# Mutating a minibinder against an Aminobacterium DUF503 protein

The target was a DUF503 domain-containing protein from Aminobacterium, or possibly one domain of it: MKNNESILPYVGFFQVQIDIPACRSVKERRQVVRSLIDKIRRRWNVSAIDLGPENRWDQAYLAFSLVGTSYGMCKDRIEALKNFLEREEEMATFNIIHFWQEVDAYGDLSDAED

The starting design was a 68-residue minibinder with three helices: MRLLELMKRTARALPELNRRHREGTLTPAERAALEFYIGTLQQLQEFDRANGGEPNPRSQRRIDEWNQ

Predicted complex (target, then binder):
């Protein structure tokens, strides 16, 4: 006899390293990164973070999280985001240096003690 | 860096991060990590609601504290 079980979420994480060759200041770097994150968040329900380094103007590590019903759904969403970044790269504002991804069935992210 | 570990570190630091948020002393890096963590919790709460799950009350409390 099979039990009915709640659907467990999967969390997809991806991280991208970019360089920004025309950028000449930390303030300008922040503007480029903010604009890119805003474009992504306007299109996808994701959480995003600028991982720095904040003391360099010519590179950035960005990371995103998203939730889905399966490993495949998360992978498909990450691929769509990767494709979007590759299209934005064609505007020559930044170059993609490296991309990492992971997808896991979600455990309790609230494991800190109260 | 593994992003799951960033999430776990942020969760462990919540009492201090929330204190700094209330005092207006969060660094930009701390704010970004906290926003990333809370945003991910919000997505998970939305998932649970859409799929018949009950919202995690601990996660909801953490979201609520961020929004005050």
């Amino acid at each position: 006899m099979k039990n009915n079980e709640s659907i467990l979420p999967y969390v997809g994480f991806f991280q991208v390293q970019i360089d920004i060759p025309a950028c000449r200041s930390v303030k300008e770097r922040r503007q480029v990164v903010r604009s890119l994150i805003d474009k992504i968040r306007r299109r996808w329900n994701v959480s995003a973070i600028d991982l720095g380094p904040e003391n360099r103007w010519d590179q950035a590590y960005l990371a995103f999280s998203l939730v889905g019903t399966s490993y495949g759904m998360c992978k498909d969403r990450i691929e769509a985001l990767k494709n979007f970044l590759e299209r934005e790269e064609e505007m020559a504002t930044f170059n993609i240096i490296h991309f990492w991804q992971e997808v896991d069935a979600y455990g309790d992210l609230s494991d800190a003690e109260d | 860096m593994r992003l799951l570990e960033l999430m776990k570190r942020t969760a462990r630091a919540l009492p201090e991060l929330n204190r700094r948020h209330r005092e207006g002393t969060l660094t930009p890096a701390e704010r970004a990590a906290l926003e990333f963590y809370i945003g991910t919790l919000q997505q998970l709460q939305e998932f649970d609601r859409a799929n018949g799950g009950e919202p995690n009350p601990r996660s909801q409390r953490r979201i609520d504290e961020w929004n005050q």

The site lay mainly across the target's strands, where hydrophobic Phe13, Ile49 and Val67 accompanied polar Ser47 and Ser65. Target loops added Ile7, Pro9, Tyr106 and Leu109. The binder's second helix supplied most of the interface, while its N-terminal end reached target Phe13 and Glu102. All structures and binding effects described here were computed, not measured.

## 1. Asp48Leu

Asp48Leu, in the second helix, gave a better predicted binder. The aspartate had no lasting partner, whereas leucine rested against target Pro9, probably a better match for that nonpolar ring. Elsewhere, binder Leu4 and Leu44 gained contacts with target Leu109 and Val11, respectively, while binder Tyr37 and Arg62 let go of target Leu109 and Ser110. The mutation was carried forward.

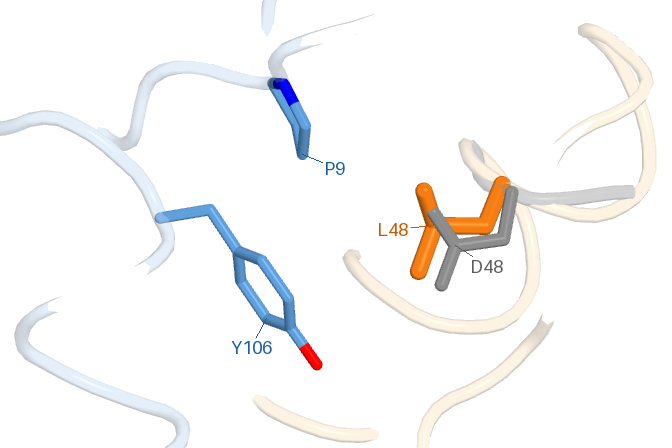
Asp48Leu beside target Pro9 and Tyr106, with the old side chain in gray, the new one in orange and target residues in blue. These views use one predicted model apiece and draw its polar contacts as dashes; the text follows the consensus of the predictions, so the two can differ.

## 2. Phe36Thr

The Phe36Thr mutant ranked far worse and was dropped. From the second helix, the phenylalanine had covered target Phe13, Ser47, Ala48, Ile49, Phe64 and Ser65. The mutant could not be placed reliably, so its contacts were unknown. A small, polar, β-branched residue was presumably poor cover for this patch, and may also have weakened the helix.

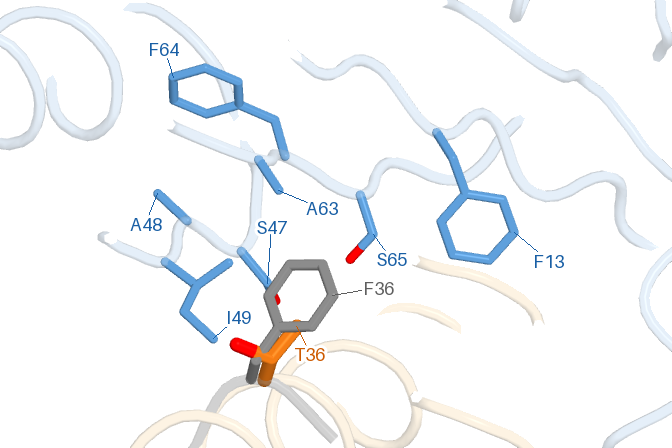
Phe36Thr with target residues including Phe13, Ser47, Ile49 and Ser65.

## 3. Asn56Asp

Asn56Asp left the ranking about where it was, and was not kept. This loop asparagine had only grazed target Tyr106 and Ser110, and aspartate put a negative charge near target Glu113. Binder Thr40 and Leu44 lost some packing, while the backbone of binder Glu54 gained a hydrogen bond to target Asn4. These effects may have been small or offsetting.

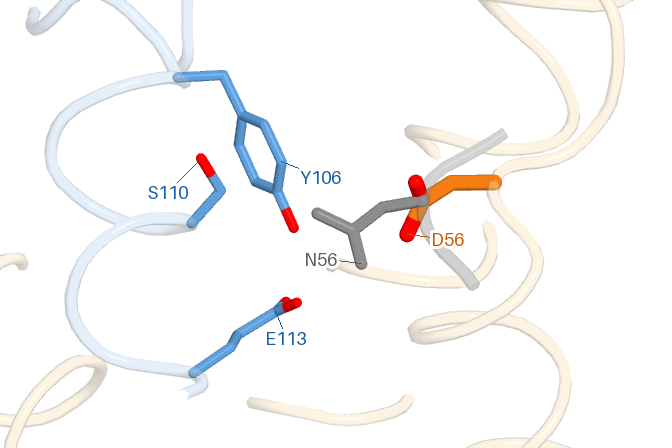
Asn56Asp near target Tyr106, Ser110 and Glu113.

## 4. Lys8Gly + Arg58Thr

Together, Lys8Gly + Arg58Thr made little difference to predicted binding. Binder Lys8, in the first helix, had scarcely reached the target, but Arg58, in the third, had lain against target Glu113 and formed a salt bridge with Asp114. Neither replacement held a contact. Binder Arg62 took up the bridge to Asp114, perhaps compensating. The pair was set aside.

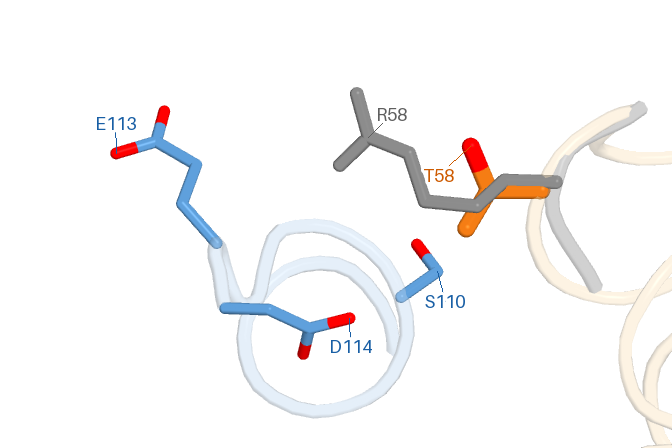
Arg58Thr with target Ser110, Glu113 and Asp114.

## 5. Leu4Lys

With Leu4Lys, the design ranked about level with the best design so far. This first-helix leucine had touched target Leu109 and made a backbone hydrogen bond to Glu102. Lysine instead formed salt bridges with target Glu102 and Asp104, while binder Leu48 lost target Pro9. The new charge pairs may only have repaid the lost contacts and the cost of shedding water. Leucine stayed.

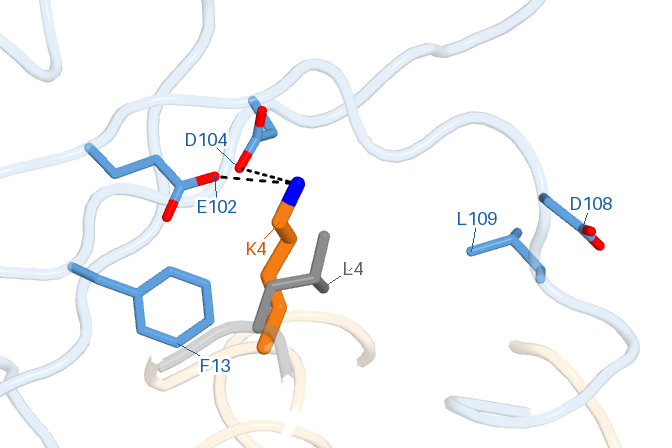
Leu4Lys among target Phe13, Glu102, Asp104 and Leu109.

## 6. Arg62Lys

Arg62Lys, in the third helix, was predicted to be roughly neutral and was not adopted. Arginine had formed a salt bridge with target Glu113, but lysine found no stable partner, and the bridge from binder Arg58 to target Asp114 disappeared too. Pairing with the target's acidic tail therefore seemed to contribute little.

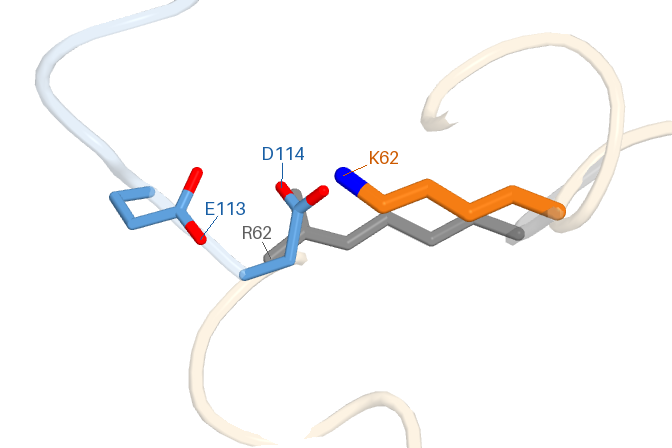
Arg62Lys alongside target Glu113 and Asp114.

## 7. Gln43Asp

Gln43Asp was predicted to destabilize the complex. From the second helix, glutamine had lain against target Val46 and Val67 and hydrogen-bonded to Ser47 and Ser65. Aspartate bonded only to Ser47, and binder Leu4 also lost target Leu109. A shorter, charged side chain probably suited the surface beside the valines poorly. The mutant was discarded.

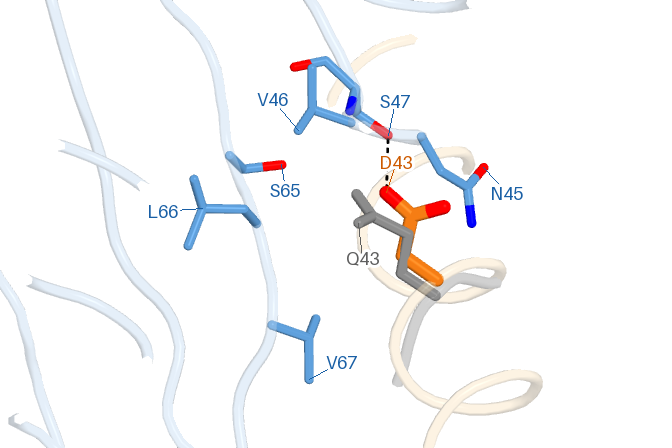
Gln43Asp amid target Val46, Ser47, Ser65 and Val67.

## 8. Gly53Ile

A poorer predicted binder came from Gly53Ile, so glycine remained. Isoleucine settled against target Ile7, which glycine had only brushed, and binder Leu4 gained contact with target Asp104. These gains did not explain the result. Possibly the binder's loop needed a backbone shape that glycine adopts more easily.

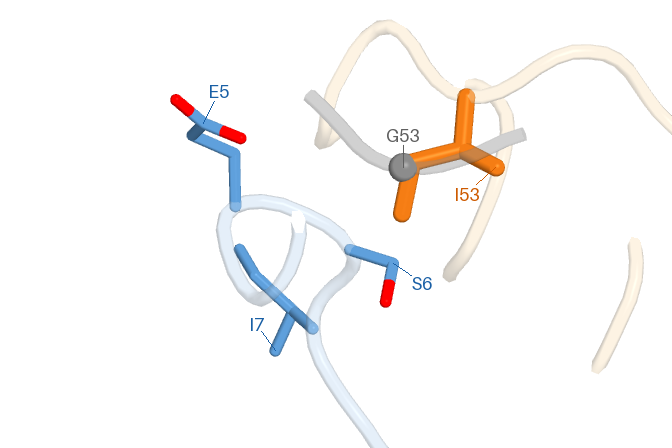
Gly53Ile next to target Glu5, Ser6 and Ile7.

## 9. Ala32Leu

Ala32Leu, in the second helix, ranked worse and was rejected. Both side chains met target Ile49, so the extra bulk found no new partner. Contacts shifted near the binder's N-terminus, where Leu4 traded target Leu109 for Asp104, and binder Phe47 lost target Pro9. The larger residue may have nudged the helix out of its seat.

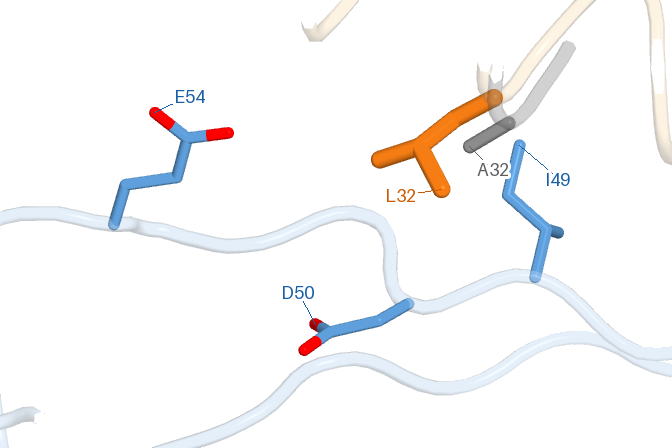
Ala32Leu with target Ile49, Asp50 and Glu54.

## 10. Leu4Phe + Phe36Leu

Leu4Phe + Phe36Leu was predicted to boost binding and became the best design so far. Binder Phe4 kept the backbone hydrogen bond to target Glu102 and, in place of Leu109, spread across target Val11, Phe13, Glu102, Val103 and Asp104. Binder Leu36 covered less than the ring it replaced but still held target Phe13 and Ile49. Binder Leu3 also gained a backbone bond to target Glu102, although some second-helix contacts were lost. This mutant alone could not apportion the credit.

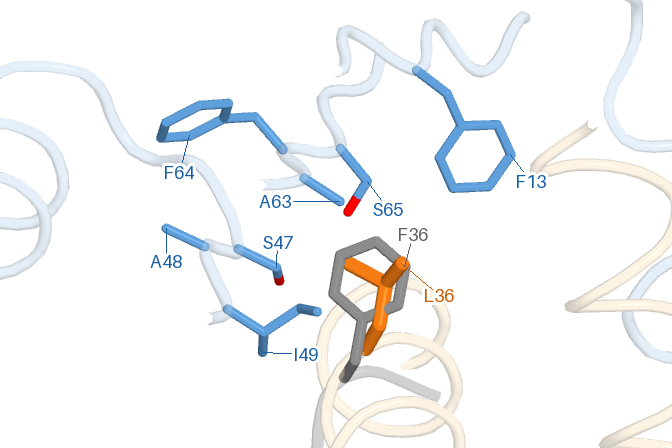
Phe36Leu with target residues including Phe13, Ser47, Ile49 and Ser65.

## 11. Thr40Ile + Gly52Ser

Thr40Ile + Gly52Ser produced a far poorer predicted binder, and neither mutation was kept. In the second helix, isoleucine added contact with target Phe13 but gave up threonine's hydrogen bond to target Ser65. Binder Phe4 meanwhile lost target Val11, Glu102 and Val103. In the binder's loop, Gly52 had skimmed the target and serine made no lasting contact. The missing hydroxyl at position 40, the disturbance of Phe4 or an altered loop could each have been responsible.

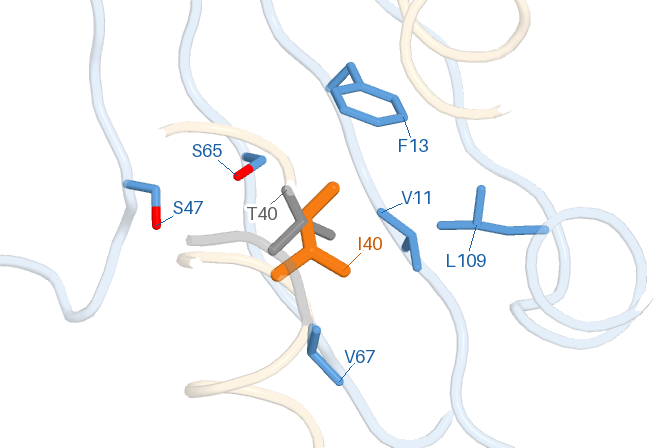
Thr40Ile among target Val11, Phe13, Ser47 and Ser65.

## 12. Phe4Leu + Leu41Asp

The combination Phe4Leu + Leu41Asp was predicted to diminish binding and was dropped. Binder Leu4 retained only target Phe13 from the ring's broad footprint. Asp41, in the binder's second helix, stayed at the margin near target Tyr106, much like the leucine before it. Binder Leu36, Gln43 and Leu44 also exchanged or lost contacts. Either mutation could have contributed.

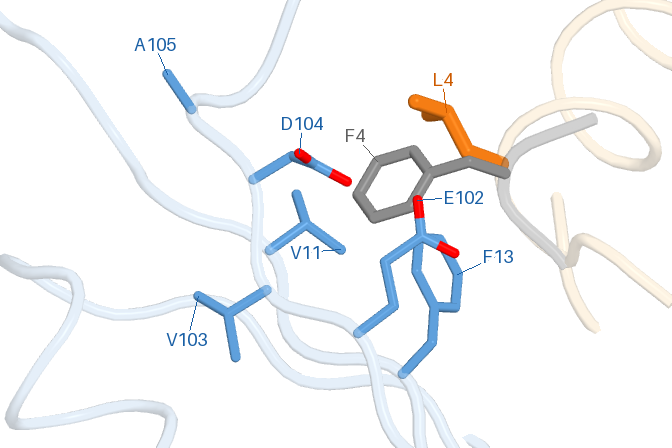
Phe4Leu with target Val11, Phe13 and Glu102 through Ala105.

## 13. Phe4Leu

On its own, Phe4Leu ranked worse. Leucine kept target Phe13, Asp104 and the backbone bond to Glu102, but no longer covered Val11 or Val103, and binder Leu36 slipped from target Phe13 to Ser47. This reversion isolated a benefit of Phe4 when Leu36 was present, plausibly because the ring spanned more of the strands. Phenylalanine was retained.

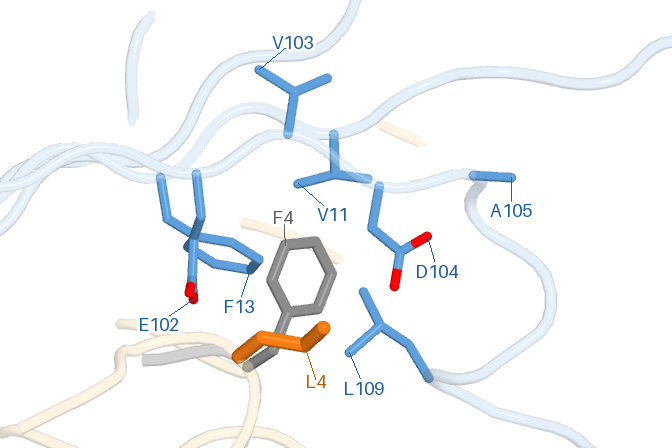
Phe4Leu beside target Val11, Phe13, Glu102, Asp104 and Leu109.

## 14. Leu44Val

Predicted binding hardly moved with Leu44Val. This second-helix leucine had reached target Pro9, Val11, Val67 and Tyr106, whereas valine reached only Tyr106. Binder Leu41 also came against that tyrosine, perhaps making up some of the loss, though the contacts did not fully explain the tolerance. The design kept leucine.

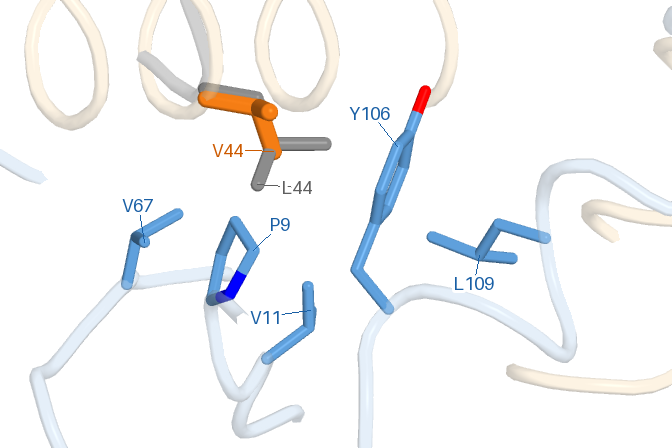
Leu44Val among target Pro9, Val11, Val67 and Tyr106.

## 15. Ala11Arg

The Ala11Arg mutant ranked about the same and was not carried forward. On the first helix, alanine had been just within reach of target Leu109 and Ala112. Arginine hydrogen-bonded to the backbone of target Asp108, but restraining a long side chain against a loop may have cost as much as the bond returned.

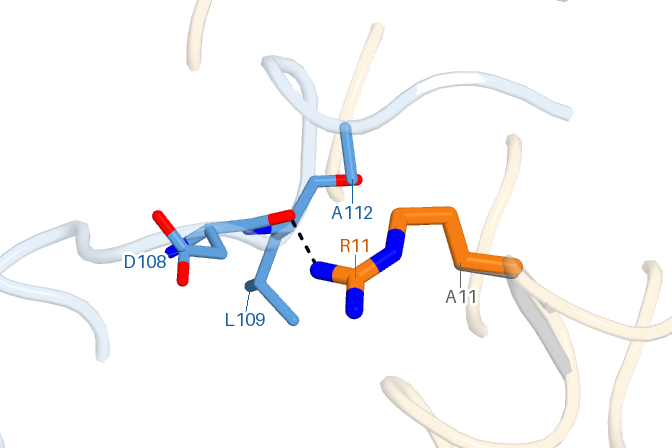
Ala11Arg near target Asp108, Leu109 and Ala112.

## 16. Arg2Lys + Phe4Val

Arg2Lys + Phe4Val was predicted to destabilize the complex and was set aside. Near the binder's N-terminus, lysine lost arginine's salt bridge to target Glu102. Valine touched only target Phe13 and Glu102, without the backbone bond, and binder Leu36 again left target Phe13. The result fitted a preference for a large ring at position 4, although the lost bridge may also have mattered.

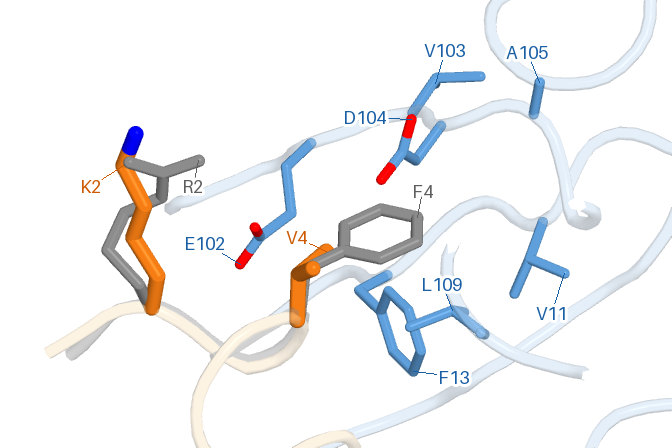
Arg2Lys + Phe4Val with target Val11, Phe13, Glu102 and Asp104.

## 17. Gln43Leu

Gln43Leu ranked better and was kept. Leucine gave up glutamine's hydrogen bonds to target Ser47 and Ser65 and nestled against Asn45, Val46, Ser47 and Val67. Binder Glu46 gained a hydrogen bond to target Asn45, while binder Gly39 lost its backbone bond to target Ser47. Taken with the aspartate mutant, this suggested that nonpolar coverage mattered more here than hydrogen bonding.

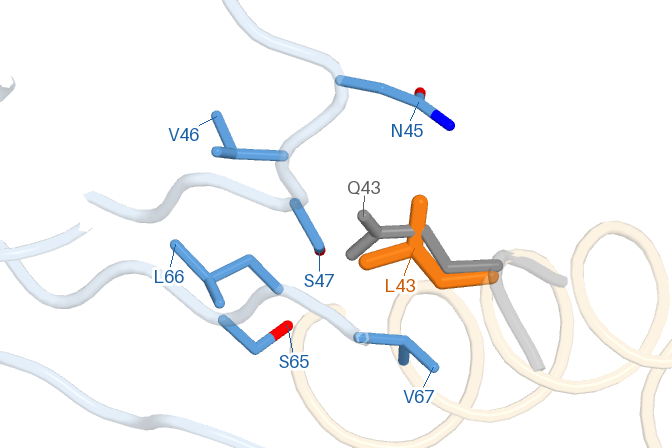
Gln43Leu amid target Asn45, Val46, Ser47 and Val67.

## The final design and the target's preferences

The overall best design carried Leu4Phe + Phe36Leu + Gln43Leu + Asp48Leu. It ranked far better than the start, with a confidently predicted interface.

Its sequence was: MRLFELMKRTARALPELNRRHREGTLTPAERAALELYIGTLQLLQEFLRANGGEPNPRSQRRIDEWNQ

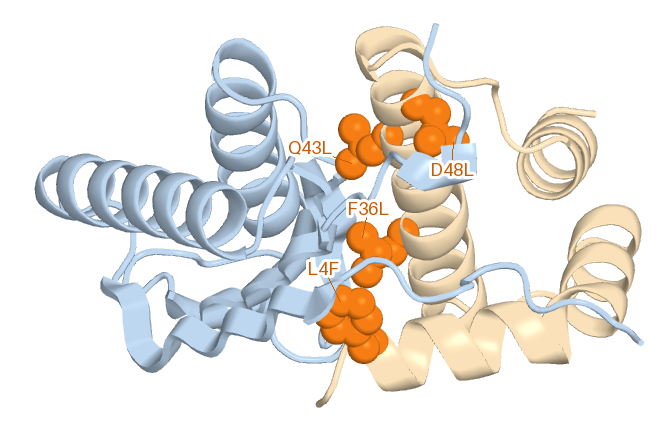
The final complex, with the target in pale blue, the binder in pale orange and side chains that differ from the start as orange spheres.

The predictions favored hydrophobic coverage of the target's strands and neighboring loop. On the first helix, that meant phenylalanine at binder position 4, spanning target Val11, Phe13 and Glu102 through Asp104. On the second, it meant a sizeable nonpolar residue at 36 over target Phe13 and Ile49, leucine at 43 against target Val46 and Val67, and leucine at 48 near target Ile7 and Pro9. Binder Leu44 and Phe47 extended this face, although 44 tolerated valine and 47 was never varied.

The predictions also favored keeping binder Ala32 small and Gly53 flexible. Binder Thr40, hydrogen-bonded to target Ser65, and Gly52 looked worth preserving, but were changed only together. Adding or removing salt bridges around the rim made little difference. The changes to avoid were a small polar residue at binder position 36, a short acidic one at 43, extra bulk at 32 or 53, and loss of the ring at 4.